The target was an archaeal rubrerythrin diiron-binding domain-containing protein.

Target sequence: MVNVYKCEICEEGYIGDEKPTHCPFCGAHIEYIVLVKDYVKTELLELSDITRKNILAAIDLEAGNAEFYFCAAKNADNVSDATTFKRLAKIESEHASTLAKLIPDEKGSEILRDKDTCHIKNVGNLKESYERETNAIKHYSQFLAETEEPRVIEVFEAIIDIEKDHLTLTEGRF

Starting minibinder sequence: QEKLSPRFLAQLALQRFAPDSEDEFIDYLLNSDGDASESFYEFIDKYLGGKKEYREEFERLLKQQ

Co-folded model of the target and the binder:
């Protein structure tokens, strides 16, 4: 039986026979995936100044990681790593889009970031992937500790779990 | 109000005309360089014979929102 599922984090729909274990688009874990008929849109409350600052920092971090992973995919020395890096780039891009939805009063705002580069050698990018994901988890944990808005907490917690999954993809391979 | 994404509208168009291709399209999309529309048109051309009804349904859905 075909069902329509909705991810509570990135809010994207997916049509399929079974509930996926992870959102195919943002990587959110199964507890965030519901039947569309059961989906309840979480109200986004007015943000504190510190939460707004942290969301902007998170967007910049995600955009930089996406750029890094696109570069790493181009420089990969095997098909498996090229595929993985491209998928990670798209996931990090989806995280940036998801975070941007938390600050809707900045419609049309440009998210500025330094242009990131990557290593020529694949092993260097495996190591940098691990370092970038470790750094992301650290920063999201700091942001989460400063966050009181329920929707923002939900998004930050979900992304932390996703970034932990990313760590396991490169651990021990460099 | 809430607009459905091109990614989801492509899934809807496939359900009408080629329901067995949904998982293959998602996999194609997740591994492609293009946006959702570009990926959908490429997928139709490569795997579904380039039939106009797929494109026309997708474009109809895009315009109706």
């Amino acid at each position: 039986m075909v069902n329509v599922y909705k991810c509570e984090i990135c809010e994207e729909g997916y049509i399929g026979d079974e509930k996926p274990t992870h959102c195919p688009f943002c990587g959110a874990h199964i507890e965030y995936i519901v039947l569309v008929k059961d989906y309840v849109k979480t109200e986004l409350l007015e943000l504190s100044d510190i939460t707004r600052k942290n969301i902007l920092a998170a967007i910049d971090l995600e955009a930089g990681n996406a750029e890094f992973y696109f570069c790493a995919a181009k420089n990969a020395d095997n098909v498996s790593d090229a595929t993985t890096f491209k998928r990670l780039a798209k996931i990090e891009s989806e995280h940036a889009s998801t975070l941007a939805k938390l600050i809707p009063d900045e419609k049309g705002s440009e998210i500025l970031r330094d242009k990131d580069t990557c290593h020529i050698k694949n092993v260097g990018n495996l190591k940098e992937s691990y370092e970038r994901e470790t750094n992301a988890i650290k920063h999201y944990s700091q942001f989460l500790a400063e966050t009181e808005e329920p929707r923002v907490i939900e998004v930050f917690e979900a992304i932390i779990d996703i970034e932990k999954d990313h760590l396991t993809l490169t651990e021990g391979r460099f | 109000q809430e607009k459905l994404s091109p990614r989801f509208l492509a899934q809807l168009a496939l359900q009408r005309f080629a329901p067995d291709s949904e998982d293959e399209f998602i996999d194609y999309l997740l591994n492609s360089d293009g946006d959702a529309s570009e990926s959908f048109y490429e997928f139709i051309d490569k795997y579904l014979g380039g039939k106009k009804e797929y494109r026309e349904e997708f474009e109809r859905l895009l315009k109706q929102q």

All structures and outcomes described here were computed, and none was measured experimentally.

The first round tested F8E, which was predicted to be strongly affinity-reducing relative to the starting design, the initial template. Phe8, in binder helix 1, had rested against target Val4, Gly13 and Ile15. Glutamate probably placed an uncompensated charge on this largely nonpolar strand surface, and the variant could not be positioned reliably.

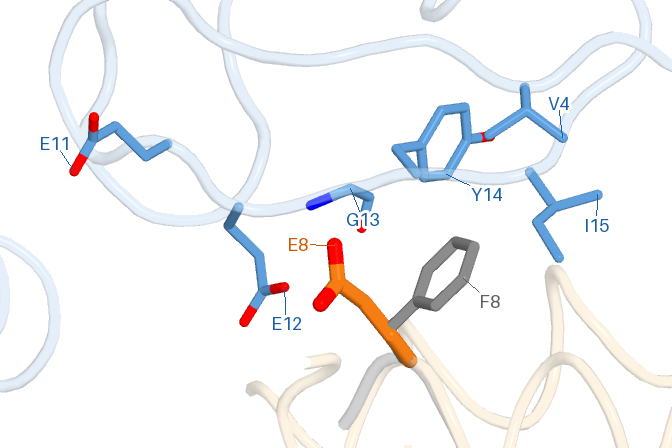
F8E beside target Val4, Gly13 and Ile15, with the old side chain in gray, the new one in orange and target residues in blue. These views use one predicted model apiece and draw its polar contacts as dashes; some don't hold up in repeat predictions, and the text doesn't count them.

Introduced into the template, L30D gave a severely compromised predicted affinity. Leu30 in binder helix 2 had lain against target Arg87. Although aspartate can pair with arginine, no dependable binding mode emerged, suggesting that the site needed leucine's nonpolar bulk.

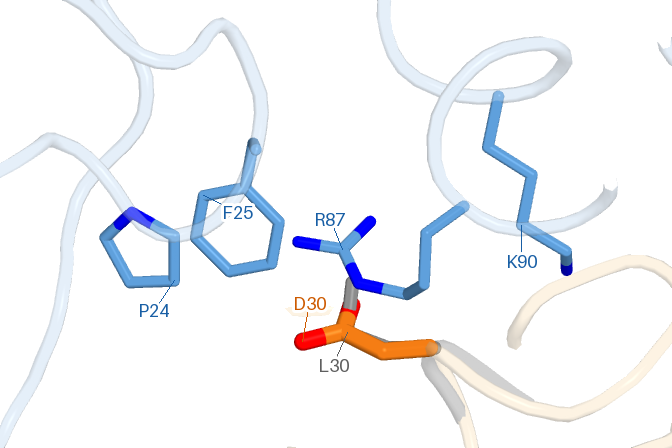
L30D with target Pro24, Phe25, Arg87 and Lys90.

Given Q11R, modelled binding dropped sharply. Gln11 in binder helix 1 had hydrogen-bonded to the backbone of target Gly13 and Ile15 while packing against Ile15. The longer, charged arginine presumably could not reproduce the fit of an amide, which both donates and accepts hydrogen bonds.

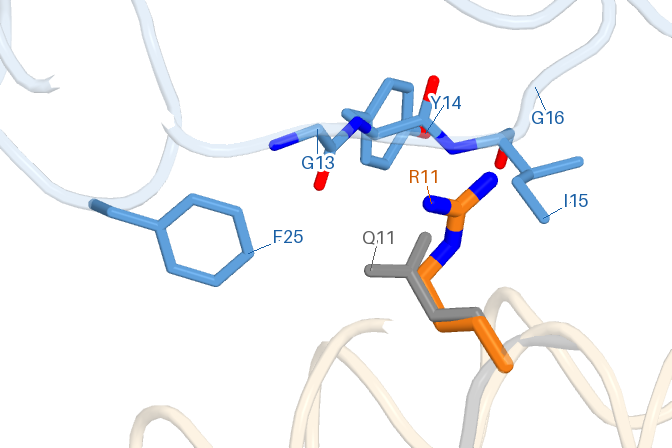
Q11R with target Gly13, Tyr14 and Ile15.

Following E2Y, R7N and Q11F together, predicted binding was greatly reduced. In the template, binder Glu2 had formed a salt bridge with target Lys41, and binder Arg7 had paired with target Glu12 and Glu94 while contacting Phe25. The edits removed both charges and the amide of binder Gln11, so the loss could not be assigned to any one of them.

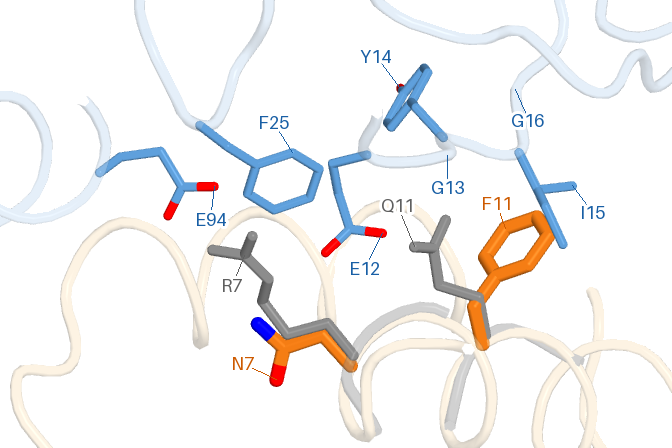
Q11F and R7N with target Glu12, Gly13, Ile15, Phe25 and Glu94.

With Q11K, E22H and L29I, the binder was expected to bind far less tightly. In helix 2, Glu22 had contacted target Ile15, and the backbone of Leu29 had hydrogen-bonded to target Lys90. Loss of the hydrogen bonds from binder Gln11 was again a plausible cause, although the edits were not separated.

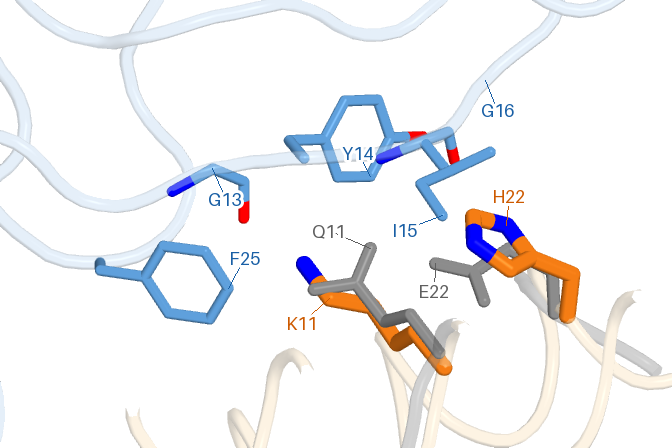
Q11K and E22H with target Gly13, Tyr14 and Ile15.

In silico, the S5Y variant's affinity declined steeply relative to the template. Ser5, in the loop preceding binder helix 1, had hydrogen-bonded to target Glu12. Tyrosine also carries a hydroxyl, but its large ring probably held that group out of position or crowded the site.

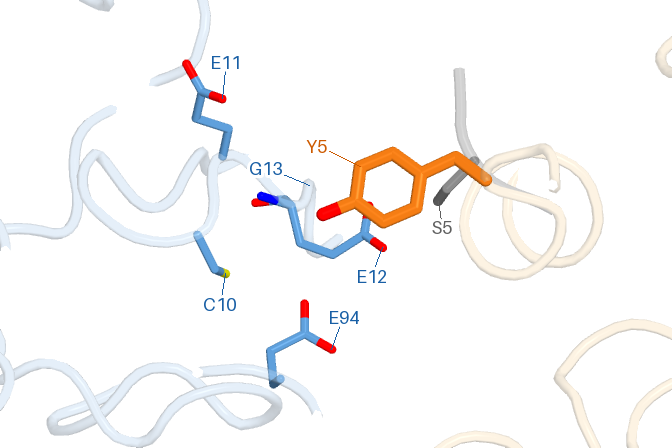
S5Y with target Glu11, Glu12 and Glu94.

The E2K edit was classified as approximately affinity-neutral in the predictions and was not retained. The salt bridge from binder loop residue Glu2 to target Lys41 disappeared, and Lys2 found no lasting partner. Elsewhere, binder Leu30 gained contact with target Pro24, while binder Asp20 approached the like-charged target Asp17. Tolerance of a charge reversal suggested that the original bridge contributed little.

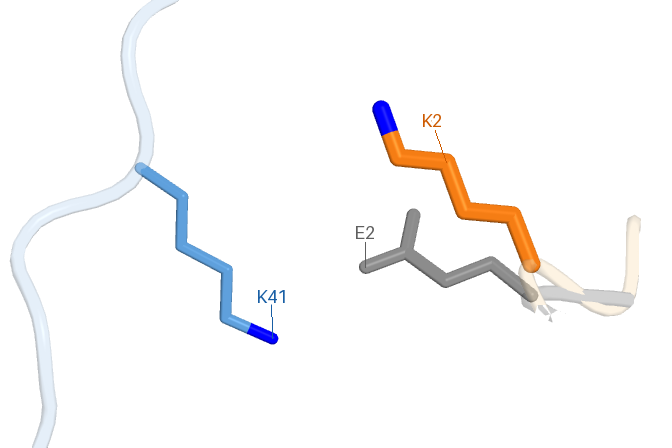
E2K with target Lys41.

Once introduced, D33L left the computed affinity badly compromised. Asp33, in the loop after binder helix 2, had formed a salt bridge with target Lys86. Leucine could offer no countercharge, and this ion pair appeared to matter much more than the one at binder position 2.

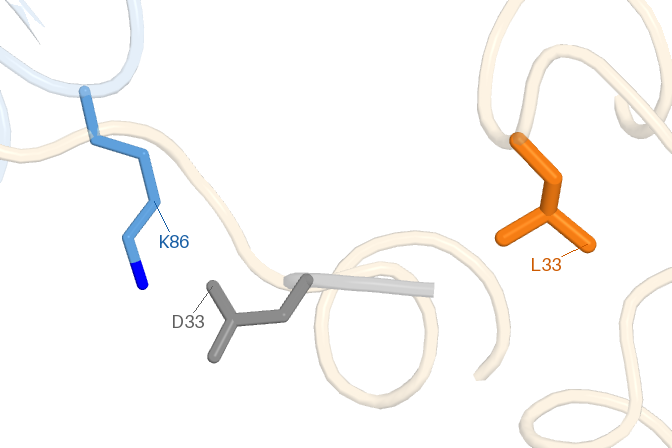
D33L with target Lys86.

Predicted binding rose with L29Y, and this variant became the template. Binder Tyr29 kept the backbone hydrogen bond to target Lys90 and added packing against target Phe25, an aromatic contact that plausibly explained the gain. Binder Leu30 also reached target Pro24, and binder Asp20 neared target Asp17, but both shifts had accompanied E2K without a net benefit.

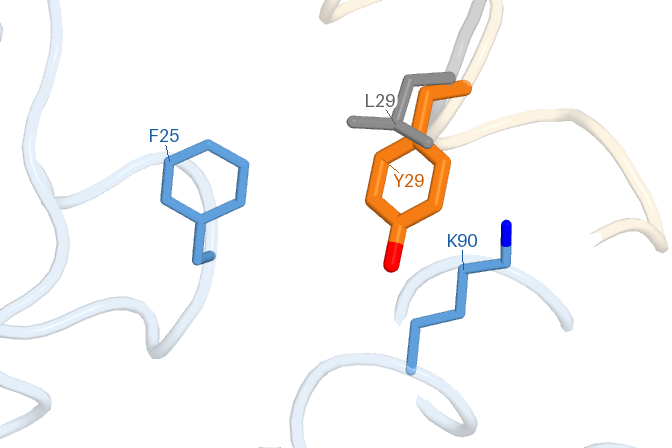
L29Y with target Phe25 and Lys90.

After L30D was applied to the new template, modelled binding was greatly reduced. Binder Leu30 had now been resting on target Pro24, whose nonpolar ring would be a poor partner for a carboxylate. The same outcome in two backgrounds supported a need for hydrophobic character here.

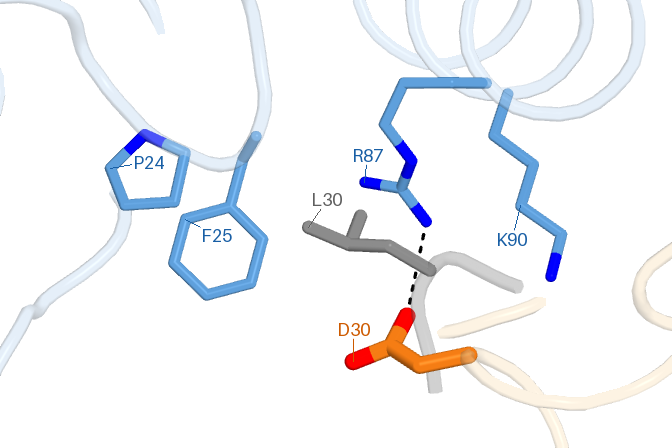
L30D near target Pro24, Phe25, Arg87 and Lys90.

Carrying R7Y, E22L and Y29E, the binder was expected to bind much less tightly. The edits removed the charge that paired binder Arg7 with target Glu12 and Glu94, along with the Tyr29 ring that met target Phe25. Binder Glu22 had only grazed target Ile15. The lost salt bridges were a likely cause, but no trustworthy structure emerged to distinguish the contributions.

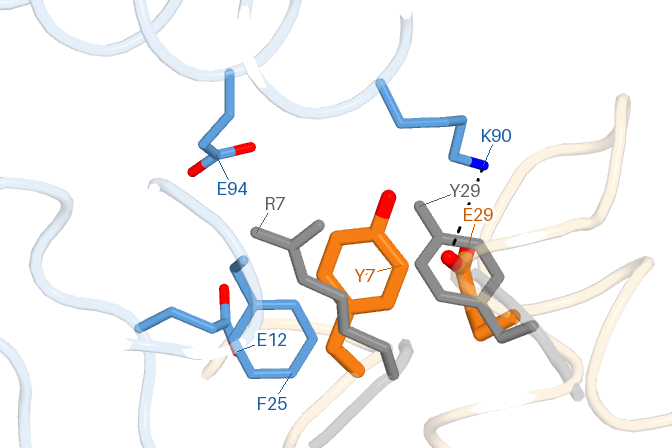
R7Y and Y29E with target Glu12, Phe25, Lys90 and Glu94.

For the variant combining F8N, Y29W and D33Y, computed affinity fell far below that of the template. Binder Phe8 had covered target Val4, Gly13 and Ile15, and binder Asp33 had paired with target Lys86. Both positions had already been sensitive to single edits, so little could be inferred about whether tryptophan suited target Phe25.

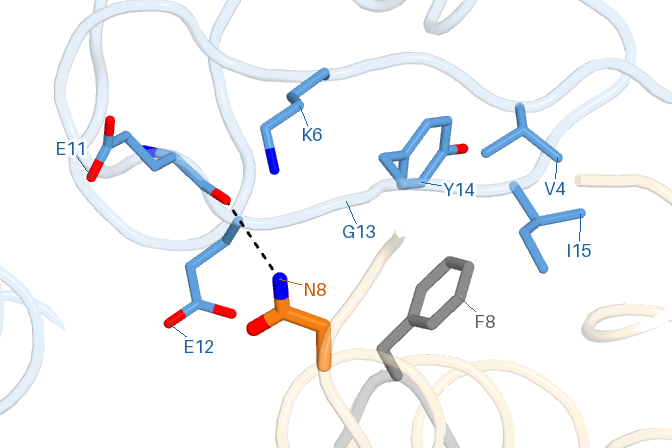
F8N with target Val4, Gly13 and Ile15.

The predictions classified N31W as affinity-reducing. Asn31 in binder helix 2 had hydrogen-bonded to target Arg87. Tryptophan instead lay against target Thr83 and Arg87, keeping the backbone hydrogen bond to Lys86. Binder Leu30 gained contact with target Arg87, whereas binder Asp27 lost its salt bridge to it. The bulky ring's packing apparently did not repay the disruption around this arginine.

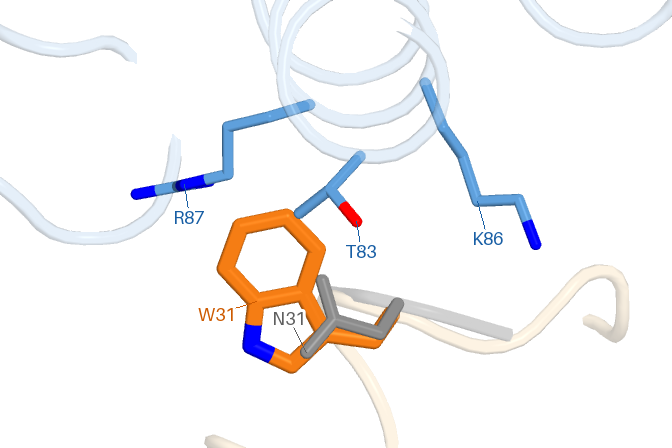
N31W with target Thr83, Lys86 and Arg87.

Introduced together, F17L, Y29E and N31T improved the predicted affinity, and all three entered the template. Binder Glu29 gave up the ring contact with target Phe25 but added a salt bridge to target Lys90 alongside the existing backbone hydrogen bond. Binder Leu30 now reached Phe25, and the backbone of binder Gly34 also bonded to Lys90. Binder Thr31 packed against target Arg87 in place of the earlier hydrogen bonds to Lys86 and Arg87, while position 17 in helix 1 had no persistent target contact before or after.

The unfavorable approach of binder Asp20 to target Asp17 disappeared, as did the salt bridge from binder Asp27 to target Arg87, which therefore seemed dispensable. Fuller engagement of target Lys90 may have helped, but no edit was isolated, and Y29E had also been part of a much poorer combination.

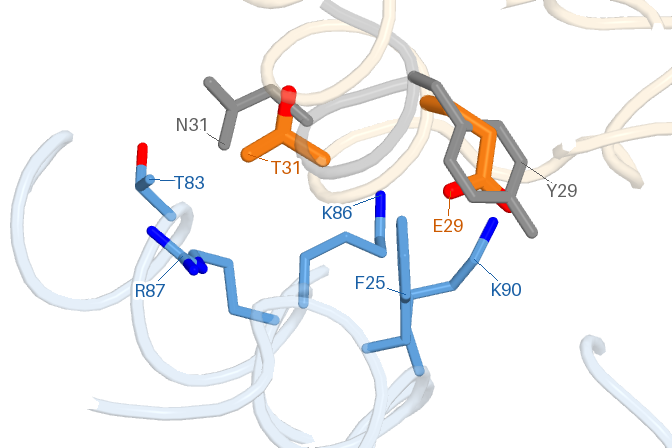
N31T and Y29E with target Phe25, Lys86, Arg87 and Lys90.

Given R7S, predicted binding dropped steeply. Arg7 in binder helix 1 had bridged target Glu12 and Glu94 and leaned on Phe25. Serine has neither the charge nor the reach to do so, and this single edit strengthened the inference that losing arginine had harmed the earlier combinations.

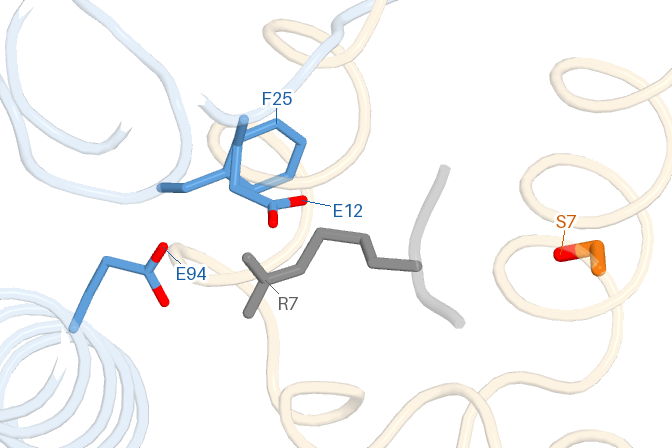
R7S with target Glu12, Phe25 and Glu94.

Following I26M, modelled binding was reduced. Ile26 in binder helix 2 had packed against both target Tyr14 and Phe25, whereas methionine retained only Phe25. The hydrogen bond from binder Asp23 to Tyr14 was also lost. Branched isoleucine probably fitted the two rings better than flexible methionine.

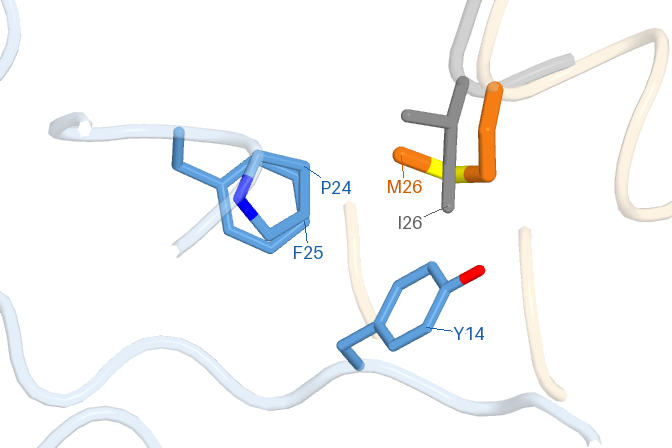
I26M with target Tyr14, Pro24 and Phe25.

With I26D, Y28F and S37D, the binder was expected to bind far less tightly. Neither Tyr28 in binder helix 2 nor Ser37 in helix 3 had engaged the target consistently. Replacing binder Ile26 with a charge beside target Tyr14 and Phe25 was the likeliest explanation, although effects of the other edits on the fold could not be excluded.

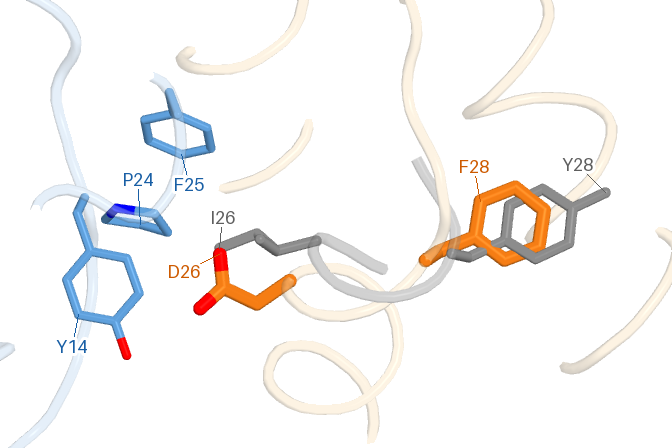
I26D and Y28F with target Tyr14, Pro24 and Phe25.

In silico, the E22V variant's affinity improved over the template, and the edit was kept. Binder Glu22 had no stable target contact by this stage, and valine only brushed target Ile15, while binder Asp23 lost its hydrogen bond to target Tyr14. These contacts did not explain the gain, though removing a charge near a nonpolar surface may have helped. Histidine and leucine had been tested here only alongside edits at sensitive positions.

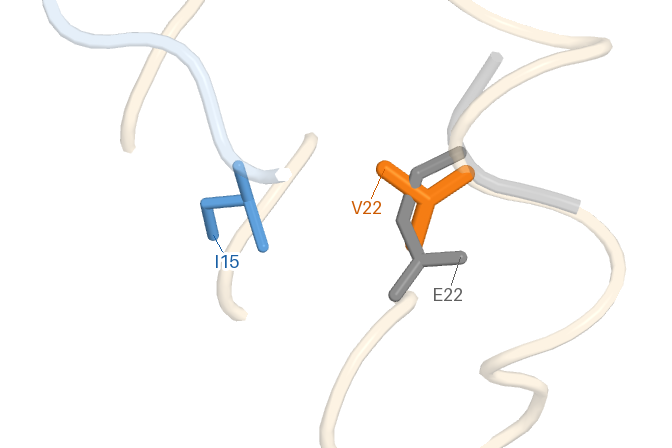
E22V with target Ile15.

This variant was the best design overall. It differed from the start by F17L, E22V, L29E and N31T, had a confidently modelled interface and was predicted to bind far better.

Final sequence: QEKLSPRFLAQLALQRLAPDSVDEFIDYELTSDGDASESFYEFIDKYLGGKKEYREEFERLLKQQ

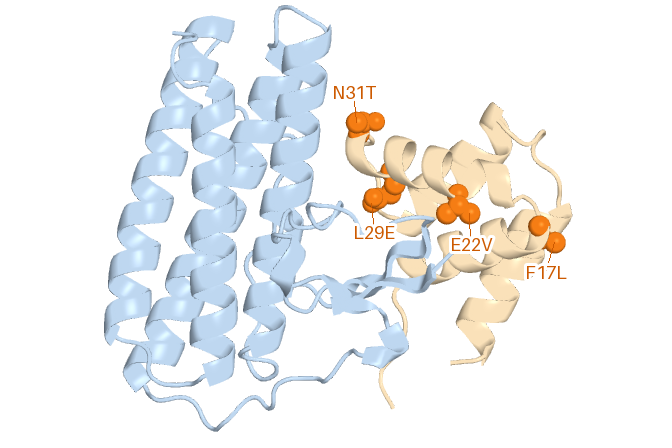
The final complex, with the target in pale blue, the binder in pale orange and side chains that differ from the start as orange spheres.

In and around helix 1, the predictions favored a small hydrogen-bonding Ser5 facing target Glu12, a long cationic Arg7 spanning target Glu12 and Glu94, an aromatic Phe8 over target Val4, Gly13 and Ile15, and a Gln11 amide against the target's strand backbone. Binder Leu12 and Gln15 completed the packing around target Ile15 but were not varied.

In helix 2 and the following loop, they favored hydrophobic Ile26 and Leu30 against target Tyr14, Pro24 and Phe25, valine over glutamate at position 22, and an acidic Asp33 opposite target Lys86. Binder position 29 accommodated either tyrosine against target Phe25 or, together with Leu17 and the compact Thr31, glutamate paired with target Lys90. The predictions disfavored acidic side chains at binder positions 8, 30 and probably 26, methionine at 26, large rings at 5 and 31, and every tested replacement of binder Arg7, Gln11 or Asp33.